The target was the endolytic peptidoglycan transglycosylase RlpA from Hyphomicrobiales.

Target sequence: MGHRLNAAAAMIAASLAFTFSTGTASAQCGAASWYALTSKTASGERMNPAAMTAAHRSLPFGTKIKVVNKANGKSVVVRINDRGPFAKGRVLDLSKAAAQQLGFIRSGHTPVCIDRLS

Starting antibody Fv, numbered sequentially along each chain: VH: QVQLVESGGGVVRPGRSLRLSCAASGFTFSLLWMNWVRQAPGKGLEWVAYIISFSVEKYYRDSVKGRFTISRDDSKNTLYLQMNSLRTEDTAVYYCARDGTYYVRGKGWNLIIDVWGLGTTVTVSS VL: DIVMTQSPLSLSVTPGEPASISCRSSQSLLYYRGYSLLDWYLQKPGHSPQLLIYLVSNRFSGVPDRFSGSGSGTEYTLKISRVEAEDVGVYYCMQSIQNPVTFGQGTKLEIK

Predicted complex (target, then binder):
Amino acid sequence: MGHRLNAAAAMIAASLAFTFSTGTASAQCGAASWYALTSKTASGERMNPAAMTAAHRSLPFGTKIKVVNKANGKSVVVRINDRGPFAKGRVLDLSKAAAQQLGFIRSGHTPVCIDRLS
Amino acid sequence: QVQLVESGGGVVRPGRSLRLSCAASGFTFSLLWMNWVRQAPGKGLEWVAYIISFSVEKYYRDSVKGRFTISRDDSKNTLYLQMNSLRTEDTAVYYCARDGTYYVRGKGWNLIIDVWGLGTTVTVSS
Amino acid sequence: DIVMTQSPLSLSVTPGEPASISCRSSQSLLYYRGYSLLDWYLQKPGHSPQLLIYLVSNRFSGVPDRFSGSGSGTEYTLKISRVEAEDVGVYYCMQSIQNPVTFGQGTKLEIK
Repeated sequence: MGHRLNAAAAMIAASLAFTFSTGTASAQCGAASWYALTSKTASGERMNPAAMTAAHRSLPFGTKIKVVNKANGKSVVVRINDRGPFAKGRVLDLSKAAAQQLGFIRSGHTPVCIDRLS
Repeated sequence: QVQLVESGGGVVRPGRSLRLSCAASGFTFSLLWMNWVRQAPGKGLEWVAYIISFSVEKYYRDSVKGRFTISRDDSKNTLYLQMNSLRTEDTAVYYCARDGTYYVRGKGWNLIIDVWGLGTTVTVSS
Repeated sequence: DIVMTQSPLSLSVTPGEPASISCRSSQSLLYYRGYSLLDWYLQKPGHSPQLLIYLVSNRFSGVPDRFSGSGSGTEYTLKISRVEAEDVGVYYCMQSIQNPVTFGQGTKLEIK
């Protein structure tokens, strides 16, 4: 973030526009769905529908991501513990608890953007 | 009662542009993915592009990338295909199609093209 | 790209007799949750395509139970137990496991 744009003197007015999550990762956007099977995940953990976890195609297990539901603006933080989804246009499969907090249980799918936090 | 109606087809010379529209009714348009699929005369089906809900991402077949733009106006329940630099091989009936959401018990949710429009004909000839 | 190959490309059937259409993919269509992303469409003469079978074996609403689908991996089959006159048209398989979405070449079914 612009080292050139930050002025210490006028803090309140300008903006923190920005955002400082200084991660350089680009947001990944696509569709998310949810699942609730309590089978063993790819990380070796048993799937727990009440935990805030997700499946992702390639992010390391244990990675935390912020997930924004683009249909309603809600967001959650989840931890990657599984692999998938492996299908066109899908980027994330969420636990039931995460889908409930994001507000898309009944629709089954929603557009999301995700940002890596760790 | 779900209905998709395409319009905007016509006869144009190579290099020109057309914009196709697809009017949707009978479902919550903004929540679903939308596709364009085309069929050249006497040939099979060929997927062209899709746009996911809320216009968050778009995907194209390679042969139209950079020339065609898929878009949607959720306030008008309308899908669009802007076709620039048209070629004779783009001659086809163009179908609008939606992805519905389908549950597989115990395994998850899936997106399936379940409703097709009537088609609009694009002819590119010199 | 995943190539979808149908056989036969044309099929002529006496009414009341069974029909079988094969679809082979150049790569597995198996989704990691244990089912395949393979759908079947029918395009009747003069009409747009309509969904017939989704996810290998699920009949779409209003599709008669004489239609059934099966298969896994790279080979899939659509069967019609007793062909009727309304079944004429071109049948397509389609994969949605990866972009670009691809269809088979189509199988034209006619009545003898």

All structures and outcomes here were predicted rather than measured, and real binding may differ.

## Mutant 1: VH F29D, VL Y31D

Against the target, VH F29D with VL Y31D made for a better predicted binder. VL Y31, in CDR-L1, had rested against target P85, F86 and A87 and hydrogen-bonded to target R90 and D93. Neither new aspartate made steady contact, but VH L32 now met target H109, T110 and P111. A shift in fit may have outweighed the lost contacts. Both changes entered the working design.

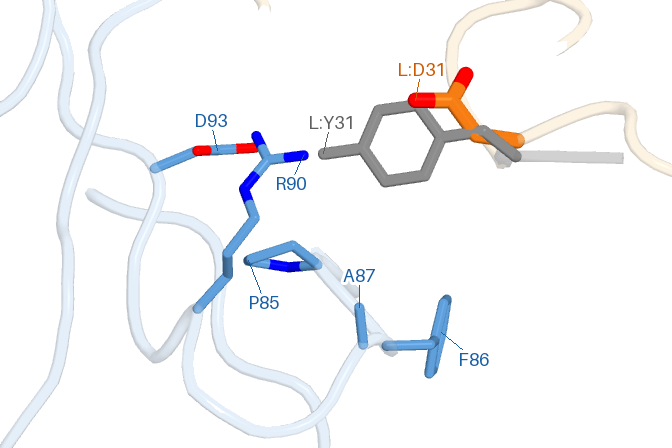
VL Y31D beside target P85, F86, A87, R90 and D93, with the old side chain gray, the new one orange and target residues blue. The close-ups each come from a single predicted structure, whose polar contacts are dashed; a bond that most other predictions lack is treated as absent in the text.

## Mutant 2: VH S53K

VH S53K brought no predicted difference from the working design, and was not kept. Serine and lysine alike only grazed target P111, suggesting that this CDR-H2 side chain contributed little.

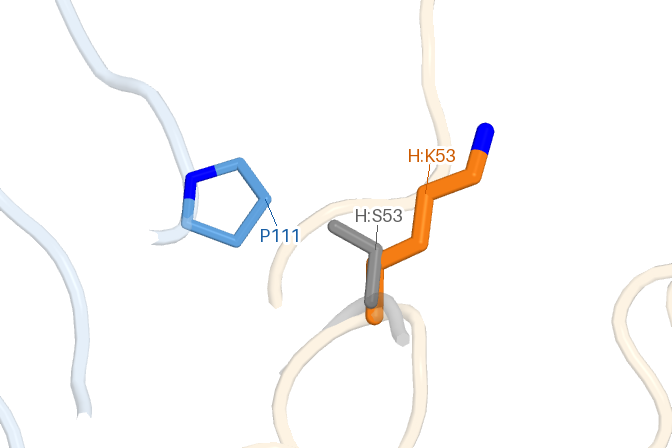
VH S53K beside target P111.

## Mutant 3: VH G106M

Computationally, the binder carrying VH G106M bound comparably to the working design. In CDR-H3, methionine settled against target L37, which glycine had only brushed. The added hydrophobic contact brought no evident benefit, and glycine stayed.

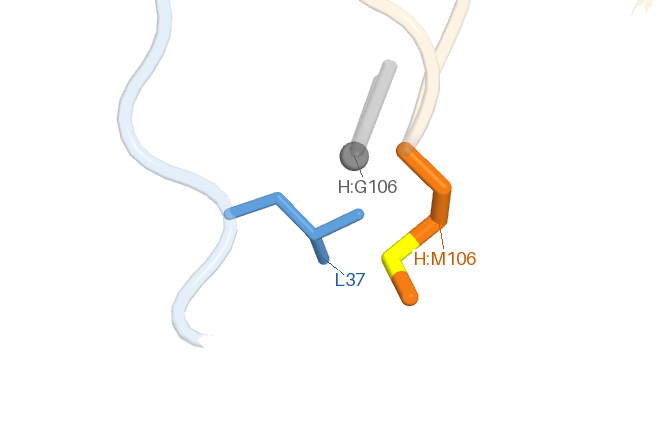
VH G106M beside target L37.

## Mutant 4: VH T101N, VH R105Y

When VH T101N and VH R105Y were introduced into CDR-H3, predicted binding weakened greatly. Asparagine kept threonine's contact with target H109 and added hydrogen bonds to it and to the target S107 backbone. Neither residue at VH 105 engaged the target steadily. Elsewhere, VH Y50 and VL N99 lost hydrogen bonds to the target K88 backbone, so local gains may have cost the wider fit. The pair was dropped.

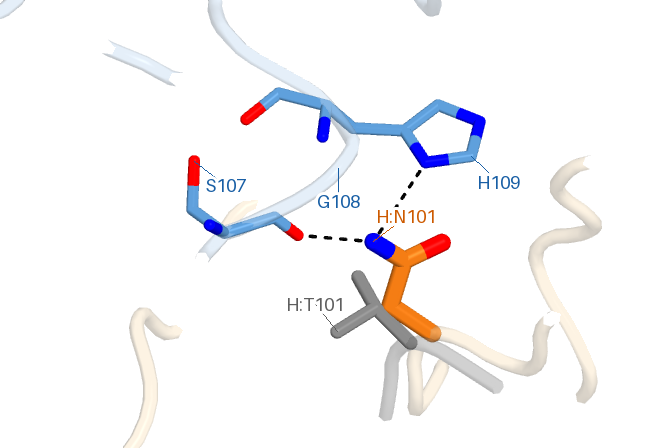
VH T101N beside target S107, G108 and H109.

## Mutant 5: VH F54G

Owing to VH F54G, the modelled complex weakened. The CDR-H2 phenylalanine had lain against target K70, A71 and P111, whereas glycine made no lasting contact. The ring probably served to cover the nonpolar parts of these residues, and it was retained.

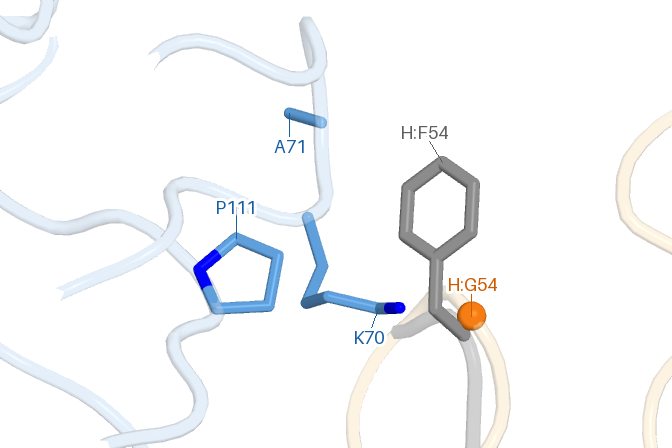
VH F54G beside target K70, A71 and P111.

## Mutant 6: VH I52L, VH K107G

The mutant with VH I52L and VH K107G behaved as a compromised binder in prediction. In CDR-H2, leucine kept isoleucine's contacts with target G30 and A31 but exchanged target G89 for P111. Glycine formed a backbone hydrogen bond with target A36, where lysine had no steady partner. Nearby, VH F54 lost target K70 and VH V56 lost target G30, perhaps because the altered branching disturbed CDR-H2. Neither change was kept.

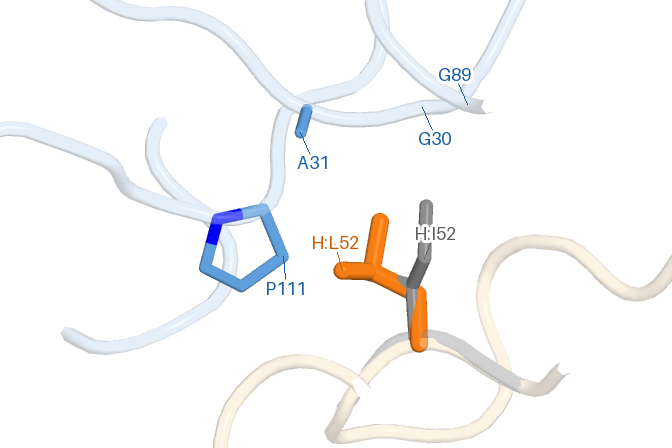
VH I52L beside target G30, A31, G89 and P111.

## Mutant 7: VH E57L, VL D31Q

VH E57L with VL D31Q made for a better predicted binder against the target. In CDR-H2, leucine kept glutamate's contact with target G89 and added target G30, a glycine surface that plausibly suited an uncharged side chain. Glutamine lightly touched target P85, F86, A87 and R90, while VL R33 gained a salt bridge to target D82. Neither change could be credited alone, and both joined the working design.

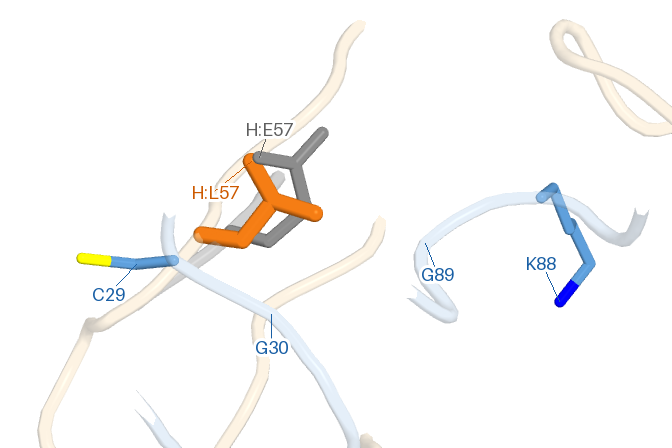
VH E57L beside target C29, G30, K88 and G89.

## Mutant 8: VH T101Y, VL R33Y

VH T101Y with VL R33Y was a large predicted regression from the working design. At VH 101, contact moved from target G108 to H109. The VL tyrosine still met target Y35 and hydrogen-bonded to target D93, but arginine's salt bridge to target D82 was gone. Lost charge beside these aspartates, or added bulk in CDR-H3, could have been responsible. Both changes were discarded.

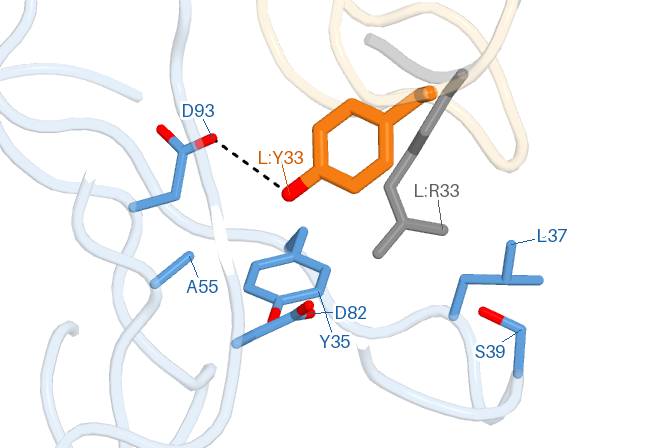
VL R33Y beside target Y35, D82 and D93.

## Mutant 9: VH N110P, VL Y32W

Computationally, the binder carrying VH N110P and VL Y32W bound less favorably than the working design. Proline, like asparagine, only skimmed the target near H109. Tryptophan kept tyrosine's contact with target F86 and extended over target D82, R83 and G84. These gains did not explain the decline, and the pair was set aside.

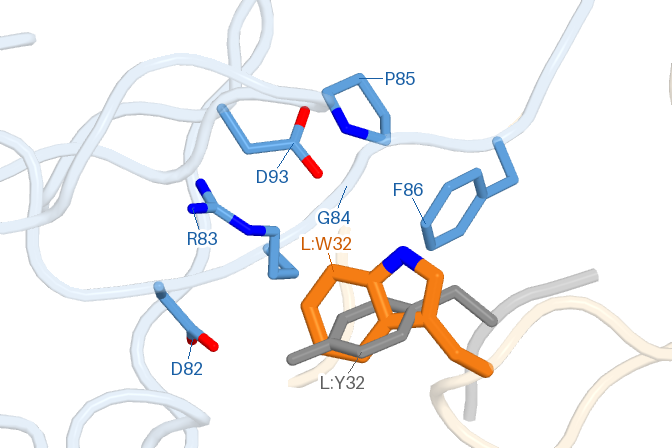
VL Y32W beside target D82, R83, G84 and F86.

## Mutant 10: VH F54Y, VH V56M

When VH F54Y and VH V56M were introduced, predicted binding fell sharply. Tyrosine preserved phenylalanine's contacts, but methionine lost valine's hold on target G30, K70 and P111. This suggested that the longer chain fitted poorly, although a cost from the tyrosine hydroxyl could not be excluded. The working design stood.

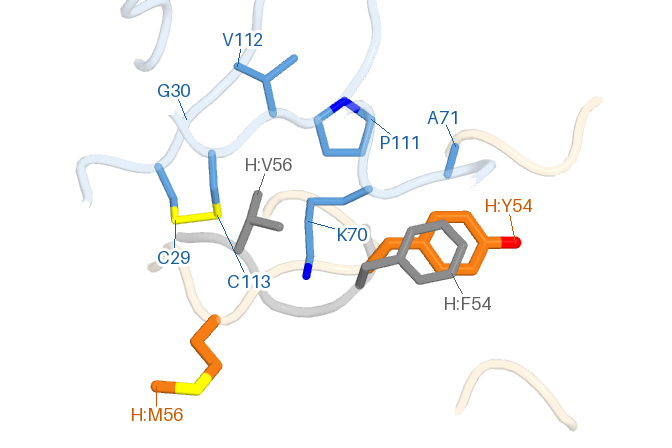
VH F54Y and VH V56M beside target G30, K70, A71 and P111.

## Mutant 11: VH L32I, VH T101D

Owing to VH L32I and VH T101D, the modelled complex weakened severely. The CDR-H1 leucine had contacted target H109, T110 and P111, and the threonine target G108. The mutant could not be placed reliably on the target, so its contacts offered no explanation. It was rejected.

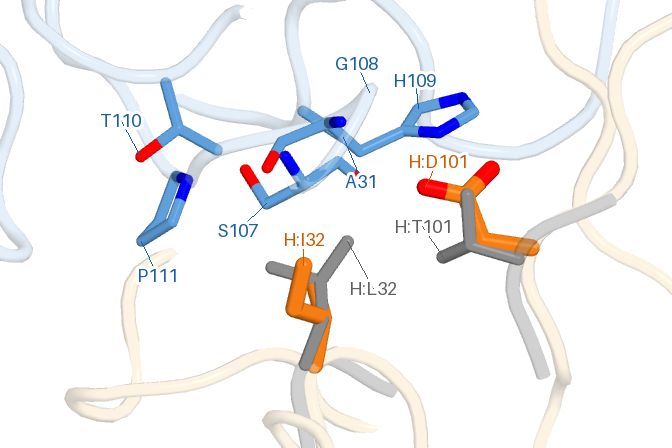
VH L32I and VH T101D with target G108, H109, T110 and P111.

## Mutant 12: VH W33I

Mutant VH W33I behaved as an improved binder in prediction. The CDR-H1 tryptophan had touched target A31, K88 and G89, whereas isoleucine met only K88. VH N35 gained a hydrogen bond to that lysine, and VH Y50 and VH I52 closed onto target G89, although VL I97 lost its backbone bond to target K88. The smaller side chain probably let its neighbors approach the target loop. The change joined the working design.

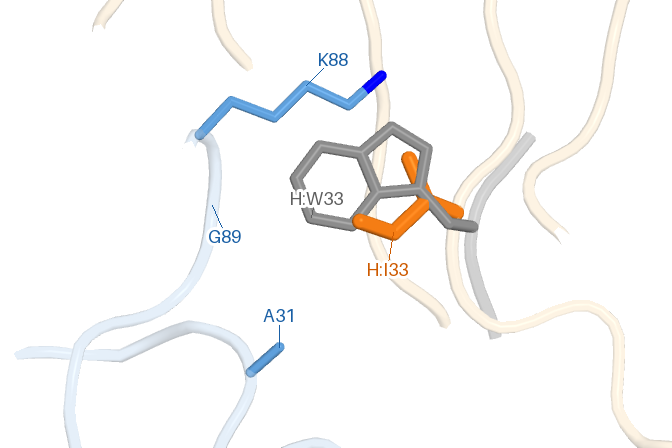
VH W33I beside target A31, K88 and G89.

## Mutant 13: VH Y50Q, VL R33V

Against the target, VH Y50Q with VL R33V made for a far worse predicted binder. The CDR-H2 tyrosine had pressed against target K88 and G89 and hydrogen-bonded to the latter's backbone. Arginine had formed salt bridges with target D82 and D93, which valine could not supply. No dependable arrangement of the complex emerged, leaving the cause uncertain, and neither change was kept.

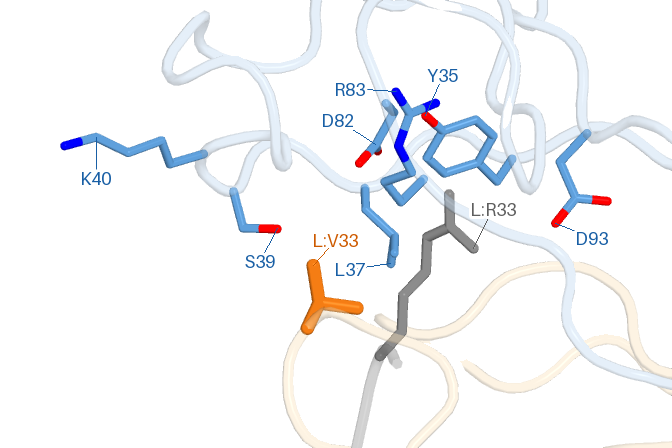
VL R33V with target Y35, D82 and D93.

## Mutant 14: VH N35M, VH V56F

VH N35M with VH V56F was a steep predicted regression from the working design. Methionine gave up asparagine's hydrogen bond to target K88, and phenylalanine lost valine's contacts with target C29, G30, K70 and P111. As in mutant 10, a larger residue at VH 56 apparently did not fit, though it was again not tested alone. The pair was dropped.

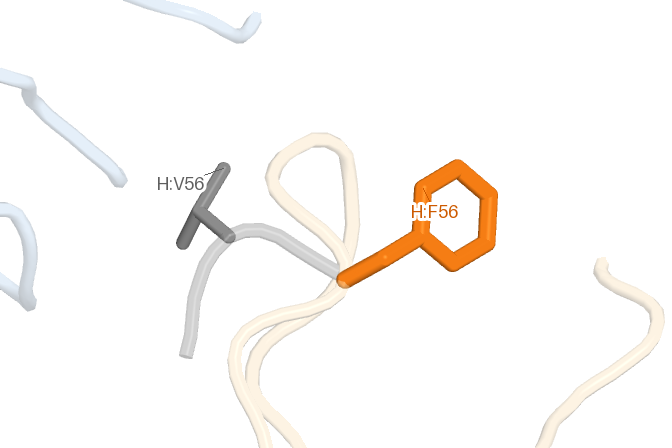
VH V56F, with the old binder laid onto the new pose and no target residue close enough to draw.

## Mutant 15: VH D99G, VH L111I

Computationally, the binder carrying VH D99G and VH L111I in CDR-H3 bound less favorably than the working design. Glycine removed the salt bridge to target K88, while isoleucine kept leucine's contact with target H109 and added target R90. The lost charge pair was the likelier cause, but was not isolated. Neither change was adopted.

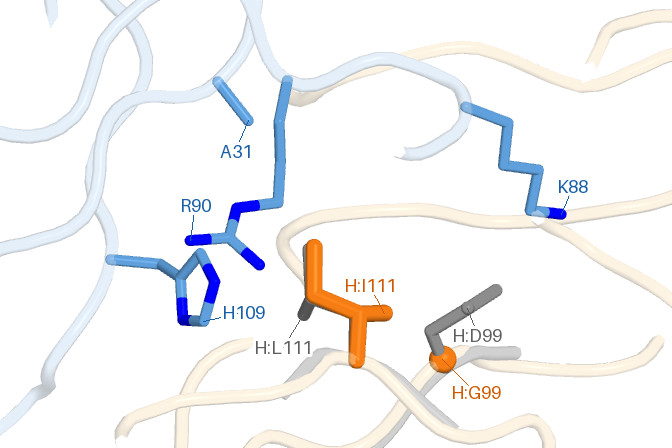
VH D99G and VH L111I beside target A31, K88, R90 and H109.

## What the predictions favored

Mutant 12 was the best design overall, with far better predicted binding than the start. It carried VH F29D, VH W33I, VH E57L and VL Y31Q.

Final sequence: VH: QVQLVESGGGVVRPGRSLRLSCAASGFTDSLLIMNWVRQAPGKGLEWVAYIISFSVLKYYRDSVKGRFTISRDDSKNTLYLQMNSLRTEDTAVYYCARDGTYYVRGKGWNLIIDVWGLGTTVTVSS VL: DIVMTQSPLSLSVTPGEPASISCRSSQSLLQYRGYSLLDWYLQKPGHSPQLLIYLVSNRFSGVPDRFSGSGSGTEYTLKISRVEAEDVGVYYCMQSIQNPVTFGQGTKLEIK

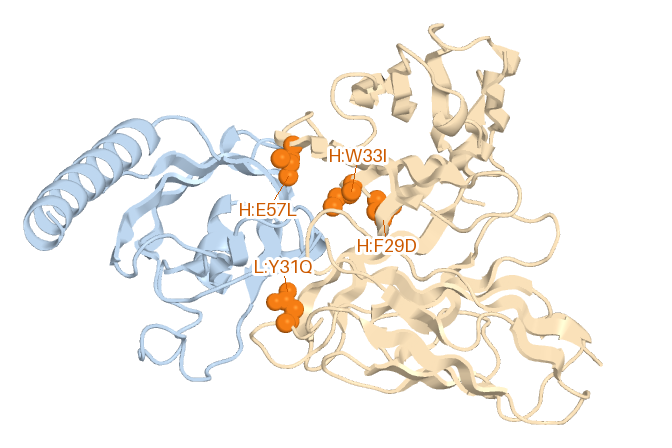
The final complex, with the target pale blue, the binder pale orange and side chains that differ from the start as orange spheres.

The predictions favored surrounding target K88 with an acid at VH 99, a hydrogen-bonding amide at VH 35, tyrosine at VH 50 and isoleucine rather than tryptophan at VH 33, supported by VL S96 and VL V101. The target surface around G30, K70 and P111 suited nonpolar residues: a ring at VH 54, compact valine at VH 56, isoleucine at VH 52 and leucines at VH 32 and 57. Target D82 and D93 appeared to prefer a positive charge at VL 33, while VL Y32 and VL I97 covered target F86, and VH W109 and VH L111 met target W34 and H109, respectively.

The predictions argued against removing the VH 54 ring. Less certainly, because the changes came in pairs, they argued against enlarging VH 56, replacing VH T101 or giving up the charges at VH 99 and VL 33. Extra contacts alone were a poor guide, and preserving the fit of neighboring residues appeared to matter more.